Target, a DUF1841 family protein from Bacteria (the sequence may be one domain of it): MDQYNPERAPEPESWLELDEQERTHLIETWHRVARIKLPNVKVHAVLHAIVENQLALDLDPVVRAMDRLMKEGLTRHDAIHAIGSVVAGHLFDILQANQNDDAGASQAHYYAAVERLTAASWRSGEP
Binder, the starting nanobody, numbered sequentially along the chain shown: QVQLQESGGGLVQAGGSLRLSCAASAAIRLGSLMGWYRQAPGKERAAAAAAISEDFSGAADSVKGRFTISRDNAKNTVYLQMNSLKPEDTAVYYCAASEGLLAFALYWGQGTQVTVSS

This is the structural model for those sequences.
């Protein structure tokens, strides 16, 4: 895979065969070529890559959220950002926890947040 | 199953520094959490710092500005640089990693004791 475009889902097997630095490099390159200015391009690319990895792995809550957000009027790129905001919030939630979470509970919390996303909530900026 | 091996703990005076390392037995995927949790005597285990990539990480408020996590995916290793140590930082420090994306399963190391004397 030589190029990435957030509006076109990458072929899952080709995407997953890349190492993680290659994935983030492709995402950074697309934003640079598209002349999109970002306050932290590396963090942005990481969030993009995590969402694309989850879609390529066919994780049901993430696939459903992508389909729903696009049907509600978001571009694929904006839907990636909406899901990526949940990824970022998940790290914050882990760091605020008083007790170590088991993996099942942490995963369920993440998936529930993804399932709550709507285009309306994303456009309004509500959590 | 991923195995985690911590090193770098020990006894240090207040104000001092330590660097913990945690090596994972398998490759760390992007979006997989690696982090450091700690358990002080009589307390629940709590997150100290965590990273989901080499470029995206954070630390708990209680140690922010003093502890820095870094992640080296090429070496399957995460580091915790602990500066300005205080006696209340005395705890067993556990490395943790998730398998796959975003904490689908957490693996724990055996823990390494950090003791900060006044």
């Amino acid at each position: 895979m030589d190029q990435y475009n957030p509006e076109r889902a990458p072929e899952p097997e080709s995407w997953l065969e890349l190492d993680e630095q290659e994935r983030t490099h492709l995402i950074e390159t697309w934003h640079r070529v598209a002349r999109i200015k970002l306050p932290n391009v590396k963090v942005h690319a990481v969030l993009h890559a995590i969402v694309e990895n989850q879609l390529a792995l066919d994780l049901d809550p993430v696939v459903r959220a992508m389909d729903r957000l696009m049907k509600e009027g978001l571009t694929r790129h904006d839907a990636i950002h909406a899901i990526g905001s949940v990824v970022a919030g998940h790290l914050f939630d882990i760091l605020q926890a008083n007790q170590n979470d088991d993996a099942g509970a942490s995963q369920a919390h993440y998936y529930a947040a993804v399932e709550r996303l709507t285009a309306a909530s994303w456009r309004s900026g509500e959590p | 199953q991923v195995q985690l091996q911590e090193s770098g703990g020990g006894l240090v005076q207040a104000g001092g520094s330590l660097r913990l390392s945690c090596a994972a037995s398998a490759a760390i995927r992007l979006g997989s959490l690696m982090g450091w949790y700690r358990q002080a005597p009589g307390k629940e285990r709590a997150a100290a710092a965590a990273a989901i990539s080499e470029d995206f990480s954070g630390a708990a408020d209680s140690v922010k500005g003093r502890f820095t996590i870094s992640r080296d995916n090429a070496k399957n290793t995460v580091y915790l640089q602990m500066n300005s140590l205080k006696p209340e930082d005395t705890a067993v420090y556990y490395c943790a990693a998730s398998e796959g994306l975003l904490a689908f399963a957490l693996y724990w190391g055996q823990g390494t004791q950090v003791t900060v004397s006044s």

The starting nanobody is modelled against a mostly helical face of the target. From CDR1, L30 lies against the target's E20 and V46, with a backbone hydrogen bond to E20, and L33 rests on I94. From CDR2, S53 meets V46, D55 lies along K42, and F56 covers V43, L47, A88 and L91. Framework residues A46 and A47 sit against N98 and L95, and L102 in CDR3 leans on Y110. The surface is thus greasy in the middle, with charged and polar residues around it. All structures and outcomes described here are computed predictions; none has been tested by experiment.

The first step makes two substitutions in the starting nanobody, which serves as the reference: R to S at position 29 and F to H at position 104. R29, in CDR1, makes only slight contact with the target's E20. F104, in CDR3, lightly touches the target's A103, G104 and Q107. The modelled interface improves, and both substitutions are carried into a new reference. S29 still only grazes E20, while H104 now hydrogen-bonds to Q107 and lies against it; L30 also reaches I50. A polar ring probably suits the polar Q107 better than a purely hydrophobic one, though the two changes are not separated.

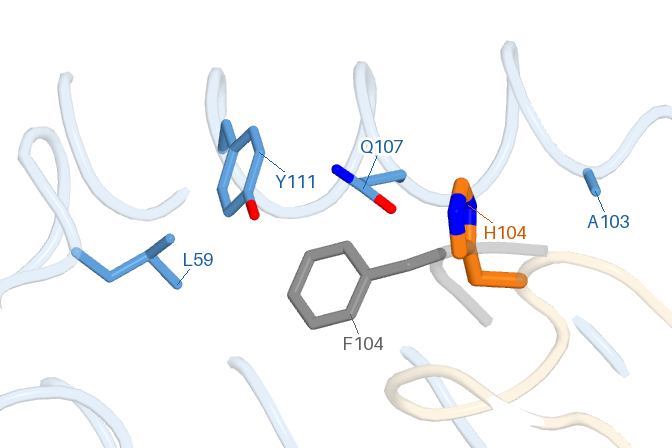
Close-up of F to H at position 104, with the old side chain in gray, the new one in orange and the target's L59, A103, Q107 and Y111 in blue. Each close-up shows one of several predicted models, with close polar atoms joined by dashes; some don't hold up in repeat predictions, and the text doesn't count them.

The next step takes D to L at position 55 and L to I at position 102. D55, in CDR2, lies along the target's K42, and L102, in CDR3, now rests on H90. With both in place the modelled interface deteriorates, so the reference stands. L55 keeps K42 and adds V46, and I102 touches V87, H90 and Y110. Elsewhere, however, the binder's I52 loses L91 and its L101 loses Y110. Those losses may outweigh the local gains.

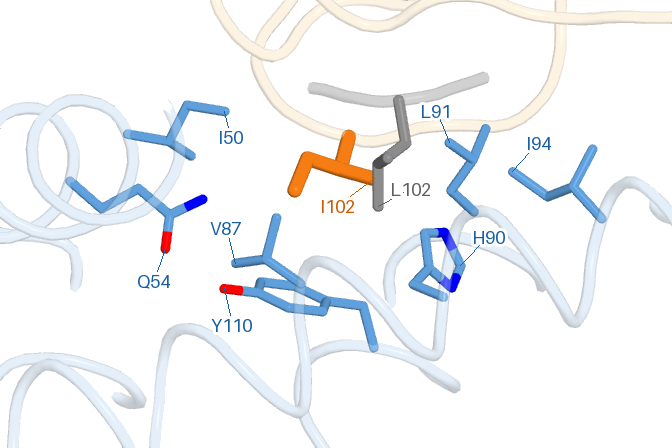
Close-up of L to I at position 102, with the target's I50, Q54, V87, H90, L91, I94 and Y110.

Three substitutions follow: S to G at position 53, L to V at position 101 and H to K at position 104. In the reference, S53 touches the target's V46, L101 touches Y110, and H104 bonds to Q107. The modelled interface deteriorates sharply, and the reference is kept. The prediction no longer settles on a reliable placement, so new contacts cannot be read. Glycine removes a side chain, valine is shorter than leucine, and lysine trades a ring for a flexible charged chain; any of these could contribute, and none is isolated.

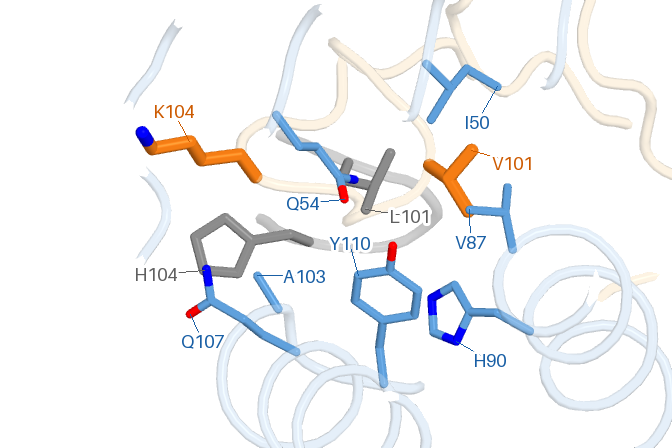
Close-up of L to V at position 101 and H to K at position 104, with the target's I50, Q54, V87, H90, A103, Q107 and Y110.

Another three-part step changes L to W at position 33, F to L at position 56 and A to L at position 103. L33, in CDR1, rests on the target's I94. F56, in CDR2, covers V43, L47, A88 and L91. A103, in CDR3, only skims the target's I94, A103 and S106. The modelled interface improves, and all three substitutions enter the reference. The binder settles in a shifted position. W33 stays on I94, and L56 now meets I50 and L91. L103 lies against H90, D93, A97, Q107 and H109, while its backbone hydrogen-bonds to Q99 and to the backbone of Q107. The side chain of Y37, a framework residue, bonds to the backbone of I94 and rests on Q99, and L30 trades E20, A49 and I50 for N53. The larger hydrophobic side chain at 103 plausibly fills space that alanine left open, but the gain belongs to the set.

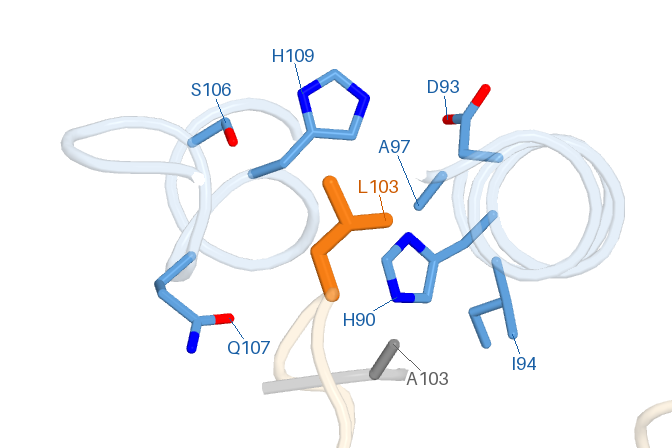
Close-up of A to L at position 103, the old binder laid onto the new pose, with the target's H90, D93, I94, A97, S106, Q107 and H109.

Two CDR2 positions change next: E to A at position 54 and G to L at position 58. E54 lies against the target's E20, and G58 lightly touches L91 and L95. The result is a modelled interface that deteriorates, and the reference stays. A54 only brushes E20. L58 does gain F92, I94 and L95, but the binder's A50 loses L95, I52 loses I50, and the Y37 side chain swaps its bond to the I94 backbone for one to Q99. S53 now touches V46 and D55 touches K42. The bulk added at 58 may disturb its neighbours.

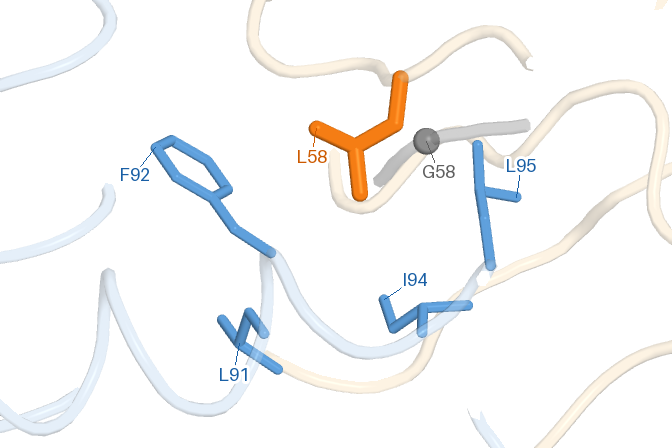
Close-up of G to L at position 58, with the target's L91, F92, I94 and L95.

E to A at position 54 returns, this time with G to Q at position 100. E54 again starts against the target's E20; G100, in CDR3, has a faint contact with Y111. Once more the modelled interface deteriorates, leaving the reference unchanged. A54 only grazes E20, and Q100 finds little beyond light touches on L59 and Y111. L101 gains V87, but S53 lets go of I50 and D55 moves off V46 and away from E20. Removing an acid beside acidic E20 might be expected to help, and the contacts do not explain why it fails to here.

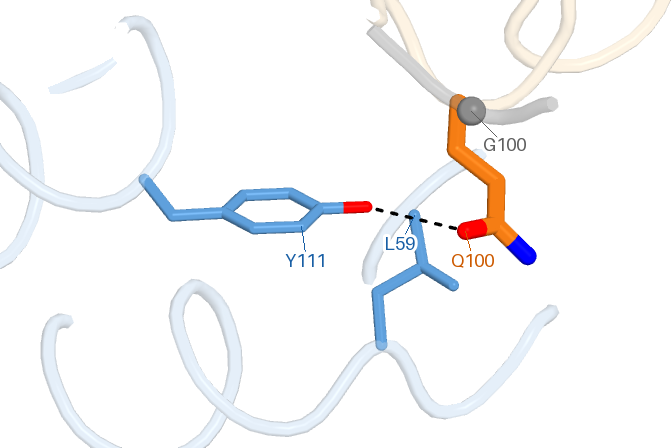
Close-up of G to Q at position 100, with the target's L59 and Y111.

In CDR2, the substitutions are now I to Y at position 52 and S to R at position 53. I52 sits in the greasy centre, against the target's I50, L91 and I94, and S53 touches I50. The modelled interface deteriorates sharply; the reference remains. No dependable placement emerges, so the contacts of Y52 and R53 stay unknown. Both new side chains are larger and more polar than the ones they replace, which probably fits poorly against those hydrophobic residues.

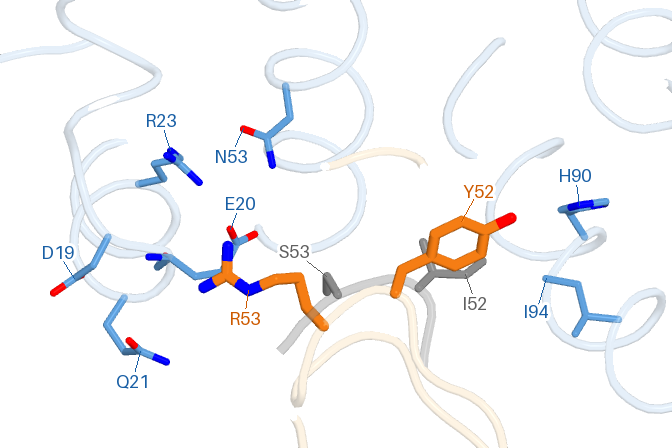
Close-up of I to Y at position 52 and S to R at position 53, the variant laid onto the earlier design's pose, with the target's D19, E20, Q21, R23, N53, H90 and I94.

S to M at position 32, G to L at position 58 and L to Y at position 106 come together. S32 and L106 have no lasting contact with the target, and G58 only skims L91 and L95. The modelled interface deteriorates by a wide margin, and the reference holds. M32 still finds no partner, L58 rests on L91 and L95, and Y106 reaches the target's A103. E54 bonds to Q21, L56 meets V46, and the side chain of H104 bonds to the backbone of A103. Against this, L30 loses N53, A50 loses L95 and Y37 loses its bond to the I94 backbone. The new contacts evidently do not make up for the rest, though the size of the drop is not explained.

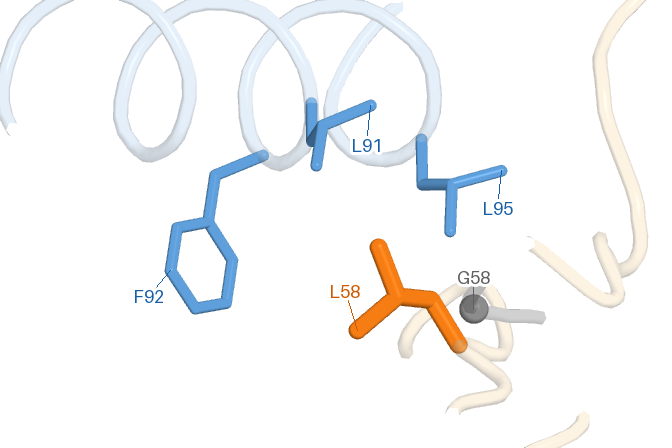
Close-up of G to L at position 58, with the target's L91, F92 and L95.

The following step pairs W to F at position 33 with L to I at position 102. W33 rests on the target's I94, and L102 in this reference rests on Q107. The modelled interface deteriorates sharply, and neither substitution is kept. The binder shifts: F33 still touches I94, but I102 merely brushes Q107. L30 returns to E20, A47 gains I94 and L56 gains L47, while Y37 gives up both I94 and Q99 and I52 gives up I94. The smaller ring of phenylalanine may fill the space at 33 less well, though the change at 102 could matter as much.

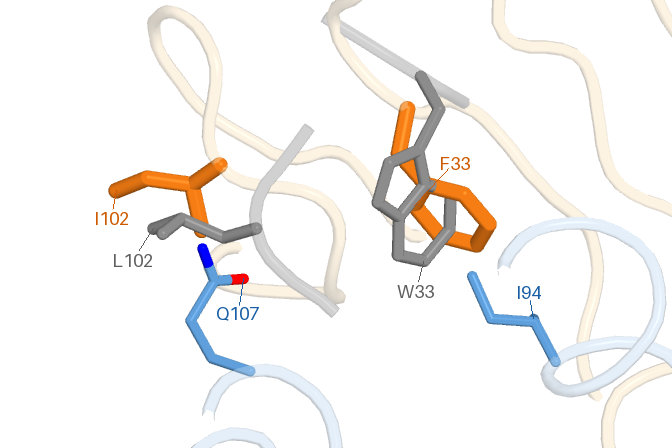
Close-up of W to F at position 33 and L to I at position 102, the old binder laid onto the new pose, with the target's I94 and Q107.

Three more substitutions are D to M at position 55, A to F at position 59 and L to N at position 103. D55 touches the target's V46 with its charge near that of E20, A59 skims L95, and L103 holds its broad contact with H90, D93, A97, Q107 and H109. A large loss follows: the modelled interface deteriorates and the reference stands. M55 keeps V46, and F59 gains nothing for its size. N103 retains the backbone bond to Q99 but touches only I94 and H109, and its backbone bond to Q107 is gone. A50, S53 and L56 also lose contacts. Asparagine is shorter and more polar than leucine, a likely handicap at 103.

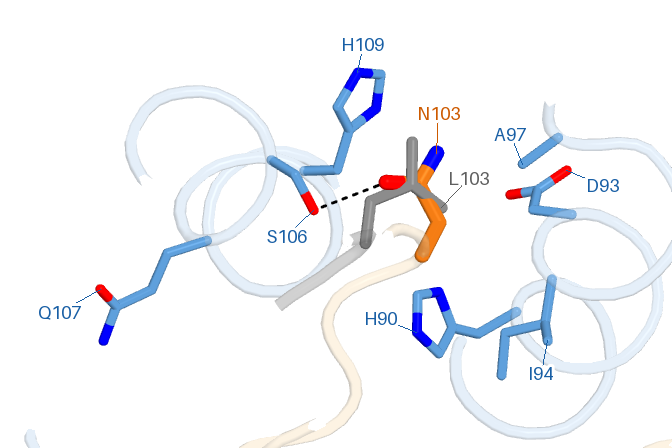
Close-up of L to N at position 103, with the target's H90, D93, I94, A97, S106, Q107 and H109.

L to R at position 30 is combined with D to G at position 55. L30 rests on the target's N53, and D55 sits by E20 and V46. The modelled interface deteriorates, so the reference is retained. The R30 side chain bonds to the backbone of L16 but brings its positive charge close to that of R23, and G55 makes a backbone bond to E20 in place of the contact with V46. Repulsion between the two arginines may offset the new hydrogen bonds.

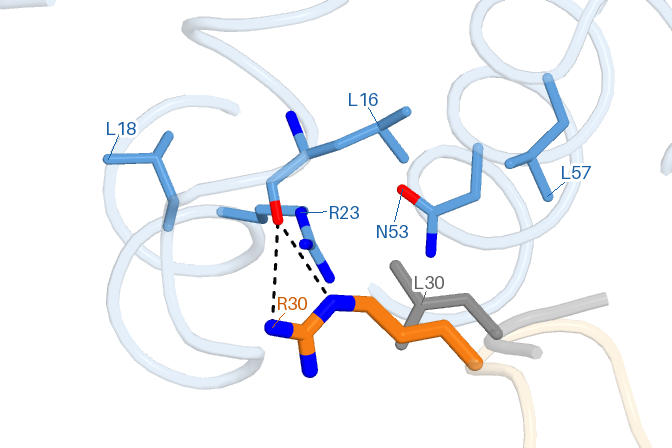
Close-up of L to R at position 30, with the target's L16, L18, R23, N53 and L57.

Modest changes in size mark the next set: S to N at position 53, S to V at position 57 and L to I at position 102. S53 touches the target's I50, S57 grazes L91, and L102 rests on Q107. Even so, the modelled interface deteriorates sharply, and the reference is unchanged. N53 moves to V46, V57 still only grazes L91, and I102 keeps Q107. Y37 now bonds to Q99, D55 meets K42 and L101 adds V87, while I52 loses I50 and E54 loses E20. These exchanges do not account for so large a drop.

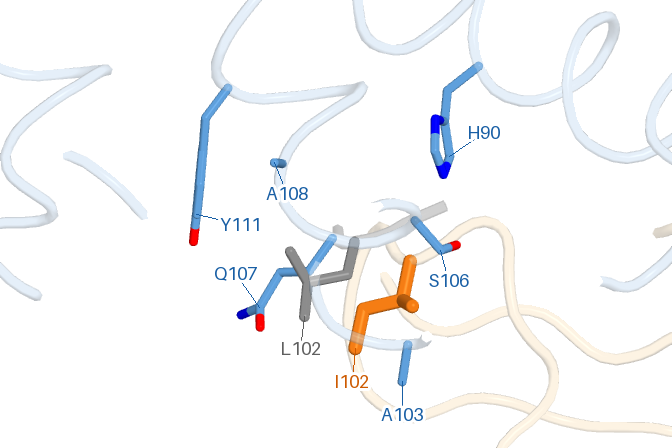
Close-up of L to I at position 102, with the target's H90, A103, S106, Q107, A108 and Y111.

G to F at position 31 and L to V at position 101 are tried together. G31, in CDR1, lightly touches the target's L57. L101 lies against H90 and Y110, and its backbone bonds to H90 and Y111. The modelled interface deteriorates heavily, and the reference persists. In a shifted pose, F31 has no lasting partner and V101 turns to L57 and L59. E54 bonds to Q21 and N73 to E20, but Y37 loses the I94 backbone, A50 loses L95 and I52 loses I94. The shorter valine may hold the CDR3 contact less firmly, though the bulk at 31 is an equal suspect.

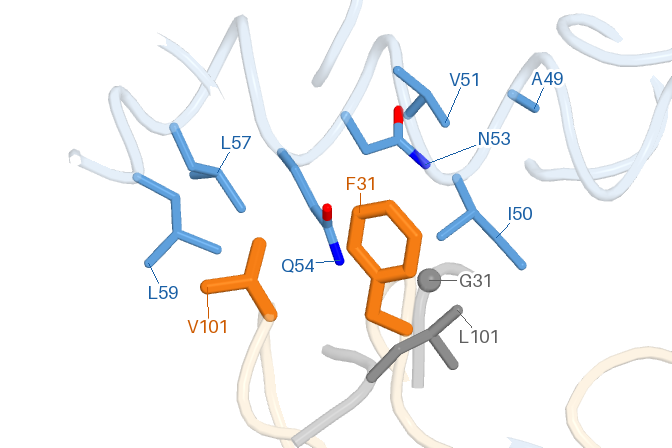
Close-up of G to F at position 31 and L to V at position 101, the old binder laid onto the new pose, with the target's A49, I50, V51, N53, Q54, L57 and L59.

D to F at position 55 accompanies L to P at position 103. D55 starts beside the target's E20 and V46, and L103 starts with its wide side-chain contact and backbone bonds to Q99 and Q107. Again the modelled interface deteriorates by a large amount, and the reference is kept. F55 touches K42 and V46, but P103 only brushes Q107, and both its backbone bonds vanish. L30 loses N53, and H104 loses the N98 backbone and Q99. Proline's rigid ring limits the backbone, which may be costly where the backbone itself makes contacts.

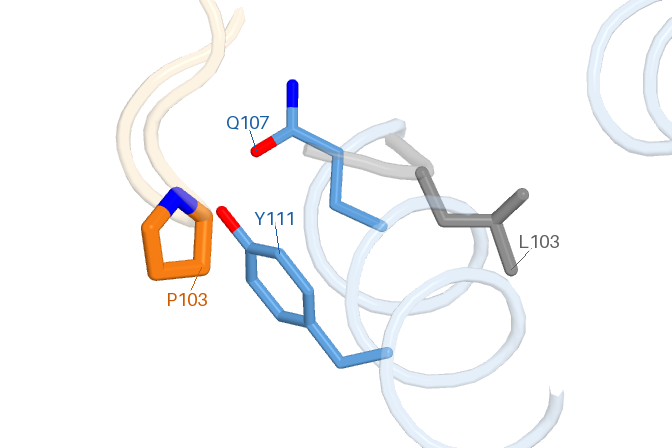
Close-up of L to P at position 103, the old binder laid onto the new pose, with the target's Q107 and Y111.

The substitutions now are W to Y at position 33, A to M at position 50 and G to L at position 58. W33 covers the target's I94, A50 rests on L95, and G58 grazes L91 and L95. The modelled interface deteriorates sharply, with the reference left as it was. M50 touches I94 and L95, and L58 touches L91 and L95, yet Y33 has no steady contact and the pose shifts. E54 gains Q21 and L56 gains V43 and V46; Y37 loses the I94 backbone, and I52 loses both I50 and I94. Extra hydrophobic bulk at 50 and 58 may push the binder out of its better placement.

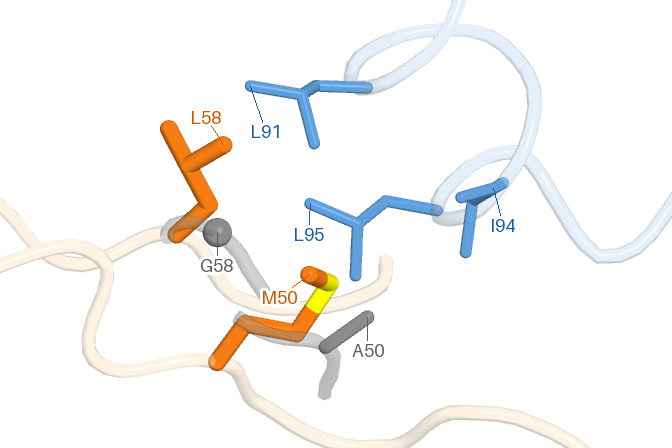
Close-up of A to M at position 50 and G to L at position 58, with the target's L91, I94 and L95.

W to Y at position 33 and G to L at position 58 recur, now with L to V at position 101. W33 again begins on the target's I94, G58 by L91 and L95, and L101 against H90 and Y110. The modelled interface deteriorates greatly, and the reference does not change. The pose moves: Y33 only grazes I94, L58 rests on L91 and L95, and V101 lands on Q54, L57 and L59. E54 bonds to Q21, D55 meets K42 and L56 meets V43, but L30 loses N53 and Y37 loses I94 and Q99. Tyrosine's smaller, more polar ring may suit I94 less than tryptophan does, although three changes share the result.

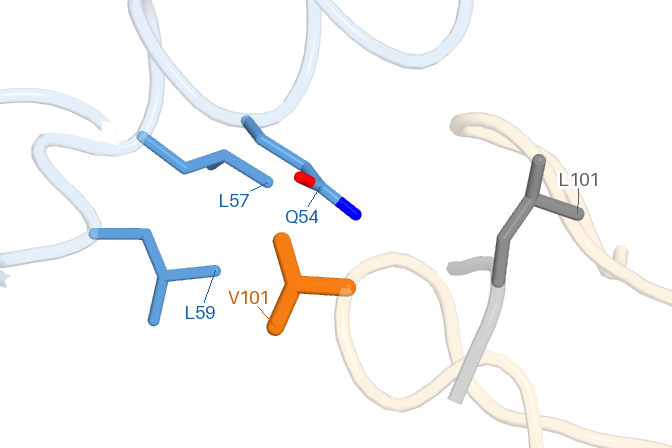
Close-up of L to V at position 101, the old binder laid onto the new pose, with the target's Q54, L57 and L59.

S to P at position 53 joins L to H at position 101. S53 touches the target's I50; L101 lies on H90 and Y110, with backbone bonds to H90 and Y111. The modelled interface deteriorates sharply, and the reference stays in place. The predicted placement is too uncertain to assign contacts to P53 or H101. Swapping a hydrophobic side chain for a polar one at 101, or stiffening the loop at 53, could be responsible.

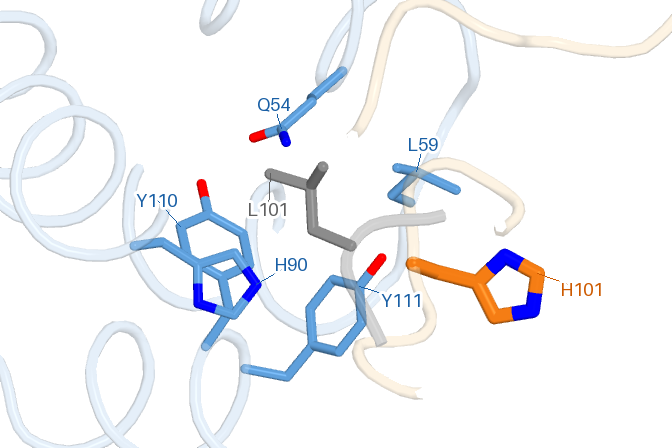
Close-up of L to H at position 101, the variant laid onto the earlier design's pose, with the target's Q54, L59, H90, Y110 and Y111.

H to L at position 104 is paired with A to Y at position 105. The H104 side chain bonds to the backbone of the target's N98 and lies against Q99, A103 and Q107, while its backbone bonds to Q107; the backbone of A105 bonds to Q99. The modelled interface deteriorates sharply, and the substitutions are dropped. No trustworthy pose is left to describe. Leucine's side chain cannot hydrogen-bond as histidine's does, and tyrosine adds considerable bulk beside it; either could be to blame.

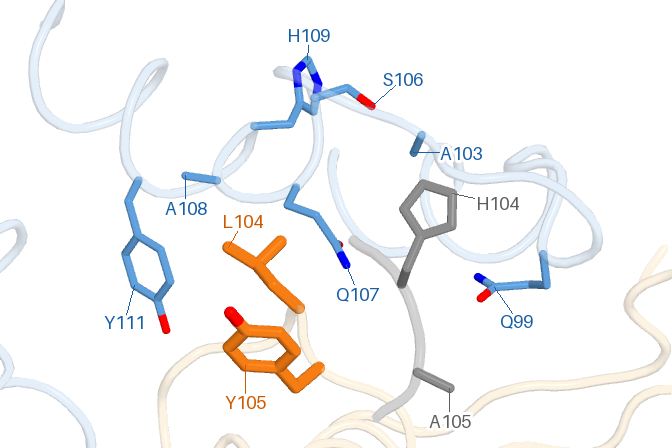
Close-up of H to L at position 104 and A to Y at position 105, the variant laid onto the earlier design's pose, with the target's Q99, A103, S106, Q107, A108, H109 and Y111.

The best design overall is therefore the reference set when W33, L56 and L103 joined S29 and H104. Its modelled interface is a large improvement on the starting nanobody's, and its pose is predicted with confidence.

Final binder: QVQLQESGGGLVQAGGSLRLSCAASAAISLGSWMGWYRQAPGKERAAAAAAISEDLSGAADSVKGRFTISRDNAKNTVYLQMNSLKPEDTAVYYCAASEGLLLHALYWGQGTQVTVSS

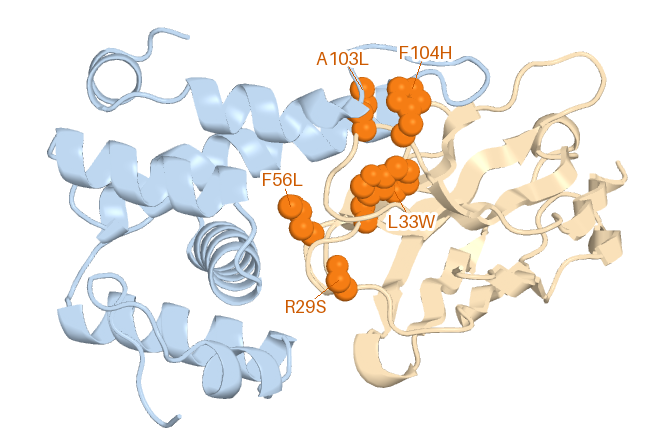
The whole final complex, with the target in pale blue, the binder in pale orange and the side chains that differ from the start as orange spheres.

For this target, the predictions favor a binder with a hydrophobic core and a polar CDR3 edge. W33 covers the target's I94, and the sets that replace it with phenylalanine or tyrosine all fare far worse. I52 and L56 meet I50 and L91, with I52 also on I94; the one set with tyrosine at 52 loses its reliable pose. Position 103 favors leucine, which spans H90 to H109 while its backbone bonds to Q99 and Q107; alanine reaches less, and the sets with asparagine or proline do much worse. Position 104 favors histidine, which can bond near N98 and Q107, over phenylalanine, lysine or leucine, though each comparison includes other changes.

Leucine is also the safer choice at 101 and 102: every set with valine or histidine at 101, or isoleucine at 102, is predicted to be worse, even where the contacts of 102 survive. Small residues are favored at 53 and 58. Glycine, asparagine, arginine and proline at 53 all accompany losses, so small size alone is not enough there, and leucine at 58 gains contacts without ever bringing a better interface. No replacement at D55 helps, whether hydrophobic or glycine, and neither does alanine at E54, despite the nearby acid E20; the contacts leave that unexplained. Best avoided, then, are added bulk in CDR2, positive charge near R23, and changes that disturb the CDR3 backbone. Because every substitution was tried alongside others, these remain leanings rather than rules.